The target is an archaeal ferredoxin family protein: MQVRVNPEYCKGCGLCILVCPRGVFKQGSSLSERGYFLPIVNSPEKCANWKRKDKKRAVCEMCILTCPDHALDWDASGGKDR

The starting antibody Fv (H: heavy, L: light, each numbered sequentially; target residues take no prefix): VH: EVQLVQSGAEVKKPGESLRISCKGSGYDFTDSFISWVRQMPGKGLEWMGRIYPDESLTNYSPSFQGHVTLSADKSISTAYLQWSSLKASDTAIYYCARIDIYGGRGLDSWGQGTLVTVSS VL: DIQMTQSPSSLSASVGDRVTITCRASQSISKLVNWYQQKPGKAPKLLIYAADRLQSGVPSRFSGRLSGTDFTLTISSLQPEDFATYYCQQQQGPSGTFGQGTKVEIK

Here is the predicted structure of the unmutated complex.
């Protein structure tokens, strides 16, 4: 699972940077089309959900729950592998 | 079972240093934040700050920034709350409590509290 | 920092009464509001998380609700063991600010 930031919704509040226990996000330096400095997913491999040991366990949702603009989701895309 | 066990009550004088502890068991200590909460006699709960023990990342309430230090030793599943110089106004019960990073749940396990009395 | 204004500060009620306690955040926040019960001499106990989700082992007479900008805790039929002090807590971002508490007393 890899988290991503939707630039259409994100207003750059930075809360995801602050709450993430694993340092997945960093402050970006480029303005979005809406004029906000957005967080970037700098280190997705550090996410607690990156290679889960126990798939029966609930996932970490700290960043997703904190976002007031609902700008975060998982990149759960990808076709199924066999 | 998840448990947080705190160090025993302390009686101190103003100006003295103190470190109290919170030992977690029954879960992977690096899968949680530890928050510290003060309750002054007859008063409500005050959030002091939190630590993520795996990275020793801290966040402090502005009211406690610079007055206390949070730390952790993940090798012994223990978090610490420390004062370099106690004040009489630090007399209170201090709780540790955890947030499970996988649950999004509040402070779902609490220590028993440590009474700190600071008087001349 | 986000302040939580809890009301009322205290209330008196009888067994069987419906009790409602409200918290209002000083600015717009997400659903990350928790409710705790504390009895004298004991550590607080989590009742409700994420505004309306019941913690495991908590009786179903407890419920939480977001209504506009107000977060409420309701006890549908007060029991003798429910006389305690209740706290809300916001978790927007890394901080976890508490309301000042509501003491529920026997009438």
């Amino acid at each position: 699972m890899q988290v991503r930031v939707n630039p259409e919704y994100c207003k750059g509040c930075g809360l995801c940077i602050l709450v993430c226990p694993r340092g997945v996000f960093k402050q970006g330096s480029s303005l979005s089309e809406r004029g906000y400095f957005l967080p970037i997913v700098n280190s997705p491999e550090k996410c607690a959900n990156w290679k889960r040991k126990d798939k029966k366990r609930a996932v970490c949702e700290m960043c997703i729950l904190t976002c007031p603009d609902h700008a975060l989701d998982w990149d759960a895309s990808g076709g199924k592998d066999r | 079972e998840v448990q947080l066990v705190q160090s025993g009550a302390e009686v101190k004088k103003p100006g003295e240093s103190l470190r109290i502890s919170c030992k977690g068991s029954g879960y992977d200590f690096t899968d949680s934040f530890i928050s510290w909460v003060r309750q002054m006699p007859g008063k409500g709960l005050e959030w002091m700050g939190r630590i993520y023990p795996d990275e020793s990342l801290t966040n402090y309430s502005p009211s406690f920034q610079g007055h206390v230090t949070l730390s952790a030793d993940k090798s012994i599943s223990t978090a610490y709350l420390q004062w370099s110089s106690l004040k009489a106004s630090d007399t209170a019960i201090y709780y540790c409590a955890r947030i499970d990073i996988y649950g999004g749940r509040g402070l779902d396990s609490w220590g028993q509290g440590t009474l700190v009395t600071v008087s001349s | 920092d986000i302040q939580m204004t809890q009301s009322p500060s205290s209330l008196s009620a009888s067994v069987g009464d419906r009790v409602t306690i409200t918290c209002r955040a000083s600015q717009s926040i997400s659903k990350l509001v928790n409710w705790y019960q504390q009895k004298p001499g004991k550590a607080p106990k989590l009742l409700i998380y994420a505004a309306d989700r019941l913690q495991s082992g908590v009786p179903s007479r407890f419920s939480g609700r977001l209504s506009g900008t107000d977060f409420t805790l309701t006890i549908s039929s007060l029991q003798p063991e429910d006389f305690a002090t209740y706290y809300c807590q916001q978790q927007q971002g890394p901080s976890g600010t508490f309301g000042q508490g509501t003491k529920v007393e026997i009438k």

All structures and effects on binding are computed estimates, untested by experiment.

## Design 1: Both CDR3 loops

With H:p.Gly104Pro and L:p.Gln92Asp installed, the antibody is predicted to be an inferior binder. In the parent (the best design so far), L:Gln92 rests against Leu15 and hydrogen-bonds to the Thr66 backbone. Aspartate, shorter and lacking a side-chain donor, only grazes Leu15. H:Pro104 gives up glycine's faint contact with Leu65, and the H:Asp31 salt bridge to Arg22 also goes. Either edit could be responsible, and neither is kept.

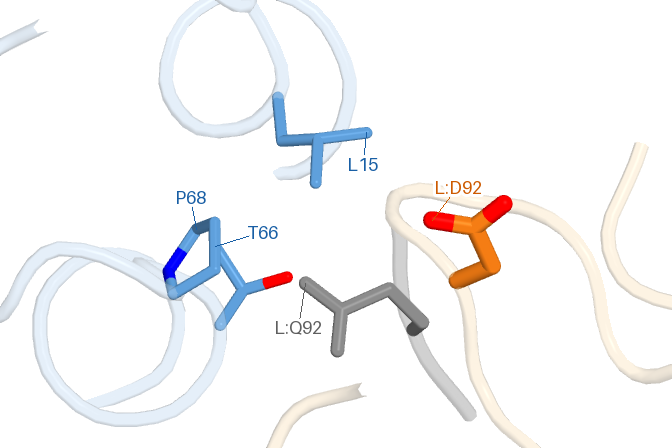
L:p.Gln92Asp beside Leu15, Thr66 and Pro68, with the old side chain gray, the new one orange and target residues blue. Only one of the repeated predictions is pictured each time, with dashes for its possible hydrogen bonds; only those that persist from model to model count as bonds in the text.

## Design 2: Three loops

Under H:p.Phe33Asn, H:p.Leu57Pro and L:p.Gly93Gln, the modeled interaction is disfavored. The H:Phe33 ring covers Pro21 and Met62, H:Leu57 brushes Cys20, and the L:Gly93 backbone hydrogen-bonds to Thr66. None of their replacements holds a lasting contact. The antibody shifts, and H:Tyr52 loses its hydrogen bond to Arg22. Small, polar asparagine probably suits the nonpolar patch poorly, though its effect is not isolated. The parent stays.

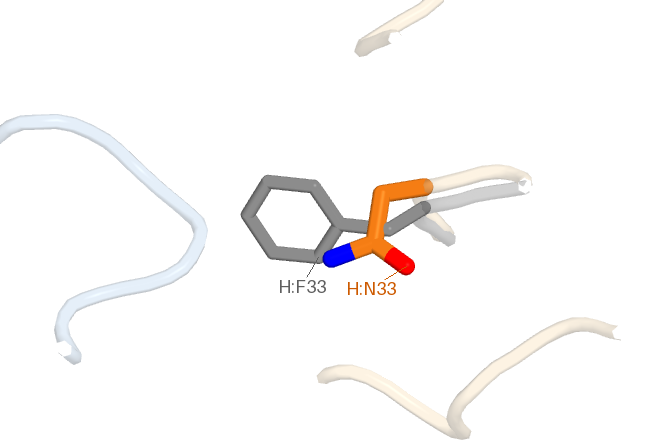
H:p.Phe33Asn, with the old binder superimposed on the new pose and no target residue near enough to draw.

## Design 3: A ring in CDR-L1

Engineered into the parent, L:p.Leu32Tyr tightens predicted binding. Tyrosine lies against Leu65 and Thr66, as leucine does. The gains appear nearby: L:Ser30 now meets Thr66, while L:Lys31 and L:Ala50 meet Leu65. The larger side chain may help seat the light chain against this target helix. The edit is carried forward.

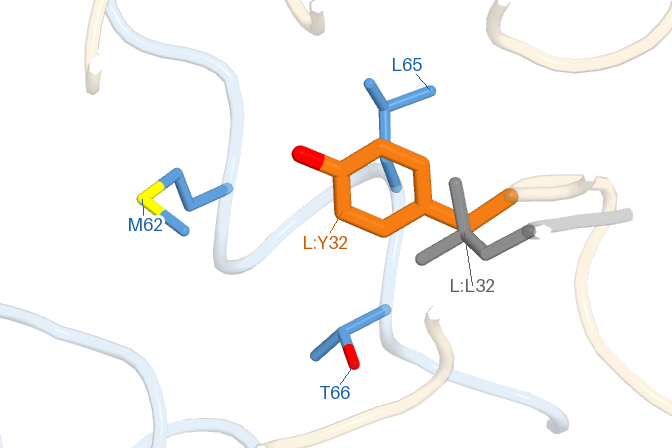
L:p.Leu32Tyr with Met62, Leu65 and Thr66.

## Design 4: CDR-H3 and CDR-L1

For H:p.Ile99Leu, H:p.Tyr102Asp and L:p.Tyr32Asn against the target, the prediction is strongly unfavorable. In the parent, H:Tyr102 spans Ala48 and the loop from Arg57 to Cys60, L:Tyr32 covers Leu65 and Thr66, and H:Ile99 has no stable contact. The variant cannot be placed reliably, so its contacts are unknown. Trading two rings for short polar groups plausibly removes much of the packing. All three edits are dropped.

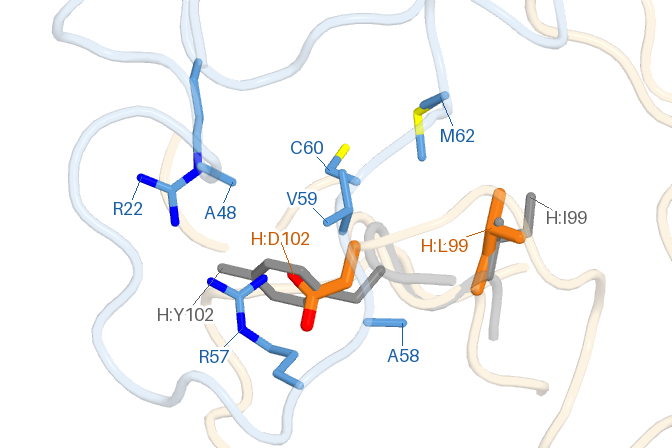
H:p.Tyr102Asp and H:p.Ile99Leu with Arg22, Ala48, Arg57 to Cys60 and Met62.

## Design 5: Methionine and serine

With H:p.Tyr102Met and L:p.Gly93Ser installed, the antibody is expected to be a far inferior binder, and the parent stands. No trustworthy arrangement of the complex emerges. Methionine is hydrophobic but lacks tyrosine's flat face, while serine may disturb the backbone geometry that lets L:Gly93 bond to Thr66. These explanations cannot be separated here.

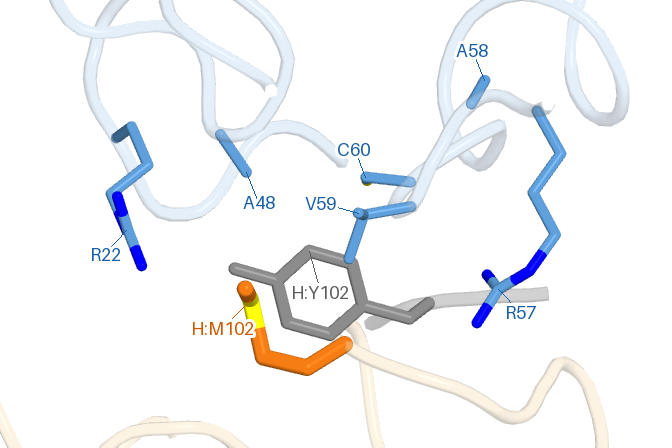
H:p.Tyr102Met with Arg22, Ala48 and Arg57 to Cys60.

## Design 6: A ring in CDR-L2

Under L:p.Ala50Phe, interaction with the target is predicted to be disfavored. Phenylalanine still touches Leu65, but L:Lys31 no longer does. The L:Arg53 salt bridge to Glu61 and the L:Gln92 contact with Pro68 also disappear, although H:Tyr52 gains packing against Arg22. The ring seems to displace its neighbors, and alanine is retained.

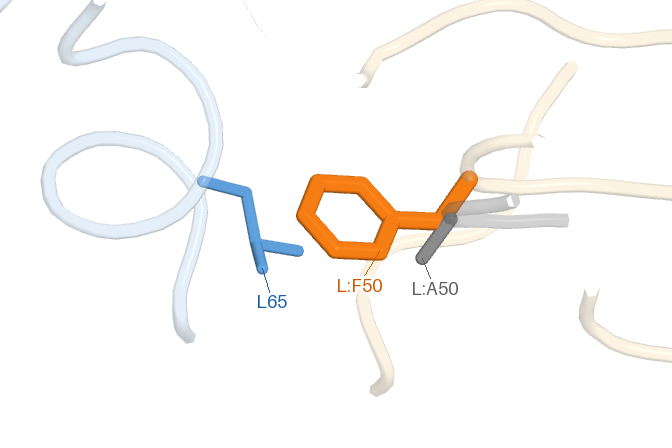
L:p.Ala50Phe beside Leu65.

## Design 7: Shorter light-chain residues

Engineered into the parent, L:p.Ser30Gly and L:p.Gln92Asn tighten computed binding. L:Ser30 bonds to the Leu65 backbone and leans on Thr66, whereas L:Gly30 forms a hydrogen bond with Thr66, backbone to backbone. L:Asn92 exchanges glutamine's packing against Leu15 and Pro68 for packing and a hydrogen bond at Thr66. Heavy-chain contacts also rearrange around Pro21, Arg22 and Arg57. A closer fit around Thr66 may explain the gain, and the pair joins the parent.

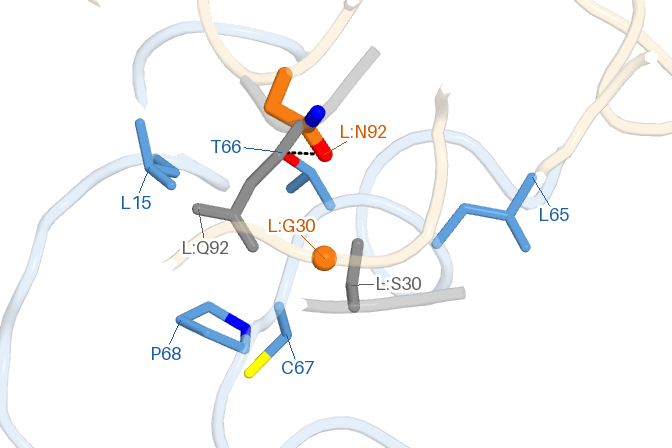
L:p.Ser30Gly and L:p.Gln92Asn with Leu15 and Leu65 to Pro68.

## Design 8: Tryptophan in CDR-H3

For H:p.Arg105Trp, the predicted effect on binding is strongly unfavorable. H:Arg105 has no persistent target contact and the variant has no dependable placement, so contacts do not explain the result. Added bulk or lost charge might alter the loop that carries H:Tyr102. The parent keeps arginine.

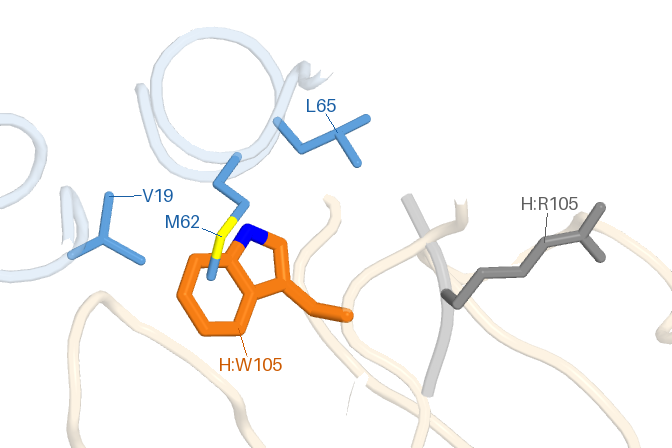
H:p.Arg105Trp overlaid on the parent's pose, with Val19, Met62 and Leu65.

## Design 9: Tryptophan in combination

With H:p.Arg105Trp, L:p.Tyr32Leu and L:p.Asp52Ser installed, the antibody is modeled as an inferior binder. Here tryptophan settles against Val19 and Met62. L:Leu32 touches Leu65 and Thr66 where tyrosine touches Met62 and Leu65, and neither L:Asp52 nor L:Ser52 steadily engages the target. Two backbone hydrogen bonds vanish, H:Gly103 to Val59 and L:Gly93 to Thr66, as does the L:Ala50 contact with Leu65. The new hydrophobic packing apparently fails to repay these losses, and the edits are discarded.

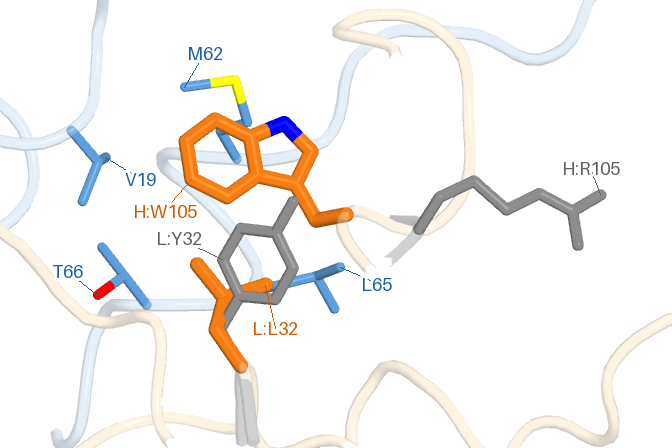
L:p.Tyr32Leu and H:p.Arg105Trp with Val19, Met62, Leu65 and Thr66.

## Design 10: Aliphatic residues in CDR-H3

Under H:p.Tyr102Leu and H:p.Gly104Ala, the computed interaction is disfavored. Leucine only skims the surface that tyrosine covers and no longer reaches Arg57. H:Ala104 makes fuller contact with Glu61 than glycine does, and H:Asp31 regains its salt bridge to Arg22 while losing packing against Arg57. The missing ring is the likelier cost, though the edits are tested together. The parent is unchanged.

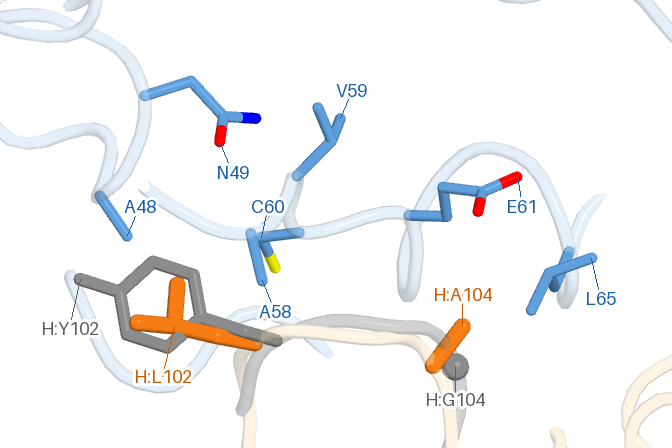
H:p.Tyr102Leu and H:p.Gly104Ala with Ala48, Asn49, Ala58 to Glu61 and Leu65.

## Design 11: Two leucines and an asparagine

Engineered into the parent, H:p.Glu55Leu, L:p.Tyr32Leu and L:p.Pro94Asn tighten predicted binding. L:Leu32 now reaches Thr66 as well as Met62 and Leu65. L:Asn94 keeps proline's contact with Leu18, and H:Leu55, like glutamate, stays at the fringe near Pro21. Packing is lost between H:Asp31 and Arg57, and between L:Ala50 and Leu65. These modest changes do not clearly explain the gain or single out an edit. All three are carried forward.

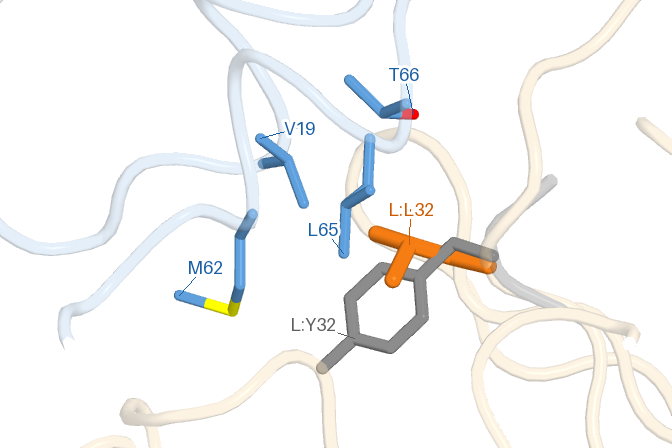
L:p.Tyr32Leu with Val19, Met62, Leu65 and Thr66.

## Design 12: Glycine in CDR-H2

For H:p.Leu57Gly, the prediction is essentially no effect on binding. Leucine rests on Pro21, and glycine gives up that contact. Because H:Phe33 and H:Tyr52 also cover Pro21, a third partner may add little. The parent keeps leucine.

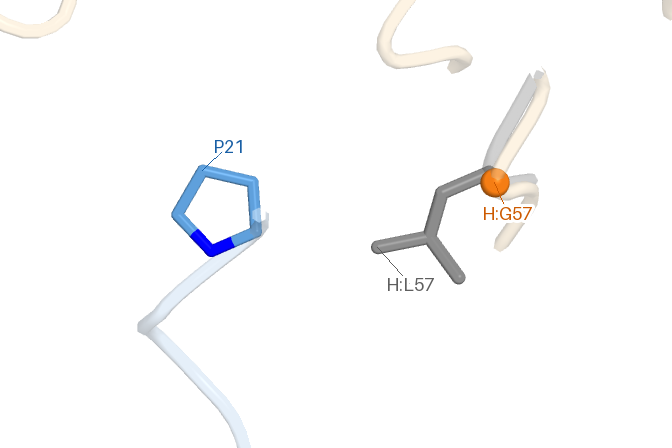
H:p.Leu57Gly beside Pro21.

## Design 13: CDR-L1 and CDR-L3

With L:p.Ile29Pro, L:p.Gly93Glu and L:p.Asn94Leu installed, the antibody is predicted to be a much poorer binder. In the parent, L:Ile29 lightly touches Leu15, Thr66 and Pro68, L:Gly93 bonds to Thr66, and L:Asn94 meets Leu18. The variant's position is too uncertain to assign contacts. Proline could strain CDR-L1, and glutamate adds bulk and charge near a largely nonpolar surface. None of the edits is kept.

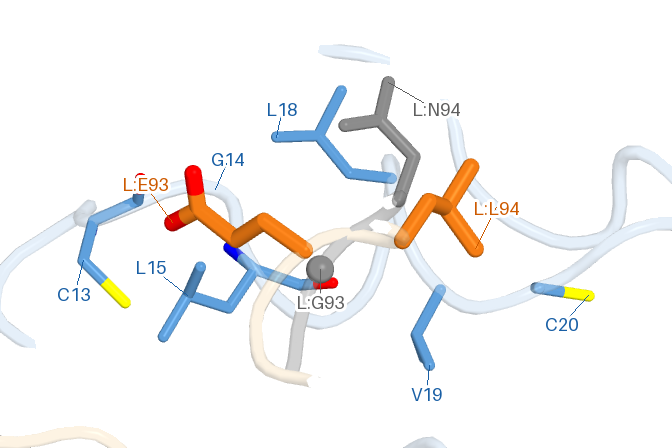
L:p.Gly93Glu and L:p.Asn94Leu overlaid on the parent's pose, with Cys13 to Leu15 and Leu18 to Cys20.

## Design 14: Two light-chain glycines

Under L:p.Gly30Ser and L:p.Gly93Ala, the modeled interaction is strongly disfavored, and the parent stands. Both glycines bond to Thr66 through their backbones, and without them no reliable complex is obtained. Earlier parents accommodate L:Ser30, whereas every design replacing L:Gly93 loses ground. Suspicion therefore falls on the alanine, although L:Gly93 is never edited alone.

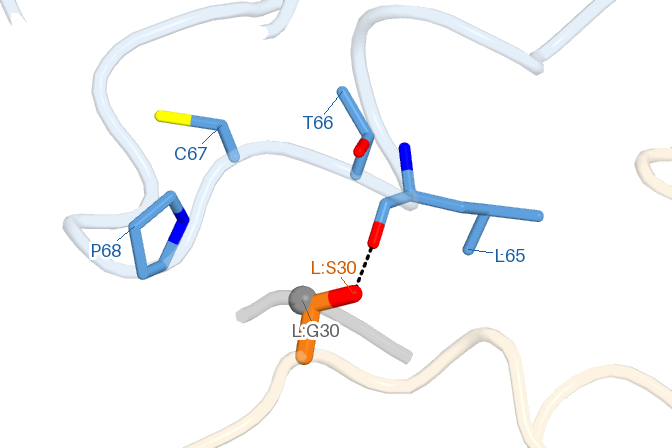
L:p.Gly30Ser with Leu65, Thr66, Cys67 and Pro68.

## Design 15: An isomer in CDR-L1

Engineered into the parent, L:p.Leu32Ile roughly preserves predicted binding. Isoleucine contacts Met62, Leu65 and Thr66 just as leucine does, and H:Asp31 recovers packing against Arg57. This helix face seems to accept either branching pattern. With no clear gain, leucine stays.

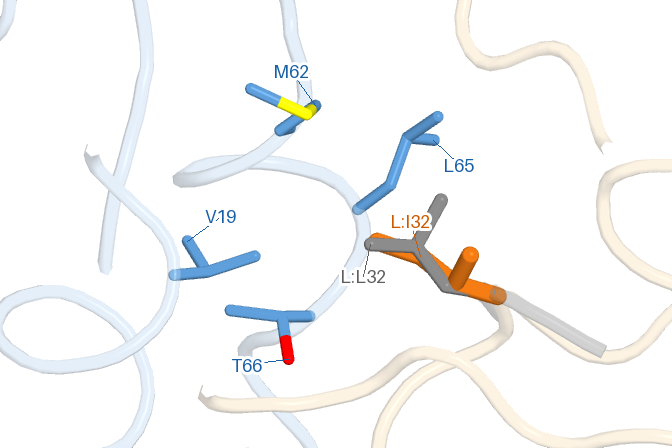
L:p.Leu32Ile with Val19, Met62, Leu65 and Thr66.

## What the predictions favor

Design 11 is the best overall and is predicted to bind far better than the start. Its net edits are H:p.Glu55Leu, L:p.Ser30Gly, L:p.Gln92Asn and L:p.Pro94Asn.

Its sequence is: VH: EVQLVQSGAEVKKPGESLRISCKGSGYDFTDSFISWVRQMPGKGLEWMGRIYPDLSLTNYSPSFQGHVTLSADKSISTAYLQWSSLKASDTAIYYCARIDIYGGRGLDSWGQGTLVTVSS VL: DIQMTQSPSSLSASVGDRVTITCRASQSIGKLVNWYQQKPGKAPKLLIYAADRLQSGVPSRFSGRLSGTDFTLTISSLQPEDFATYYCQQQNGNSGTFGQGTKVEIK

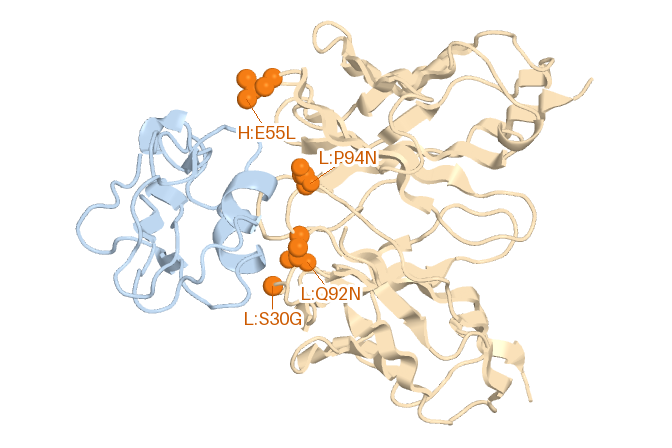
The final complex, with the target pale blue, the binder pale orange and side chains that differ from the start as orange spheres.

On the heavy chain, the predictions favor broad aromatic side chains: H:Tyr102 across Ala48 and Arg57 to Cys60, H:Phe33 on Pro21 and Met62, and H:Tyr52 on Pro21 and Arg22. The H:Gly103 backbone adds a hydrogen bond to Val59. Complementary charges accompany this packing, with H:Asp31 and H:Asp100 at Arg57, H:Asp54 at Arg22 and, from the light chain, L:Arg53 at Glu61.

Around Leu65 and Thr66, they favor a close fit, with backbone hydrogen bonds from L:Gly30, L:Lys31 and L:Gly93 and a short amide at L:Asn92. The L:Leu32 position takes a hydrophobic side chain: isoleucine serves about equally, and tyrosine helps in the starting background.

The predictions argue against bulky rings in place of L:Ala50 or H:Arg105 and, on evidence from combined edits only, against replacing H:Tyr102, H:Phe33 or L:Gly93. Extra packing appears to be a poor trade when it costs existing hydrogen bonds or salt bridges.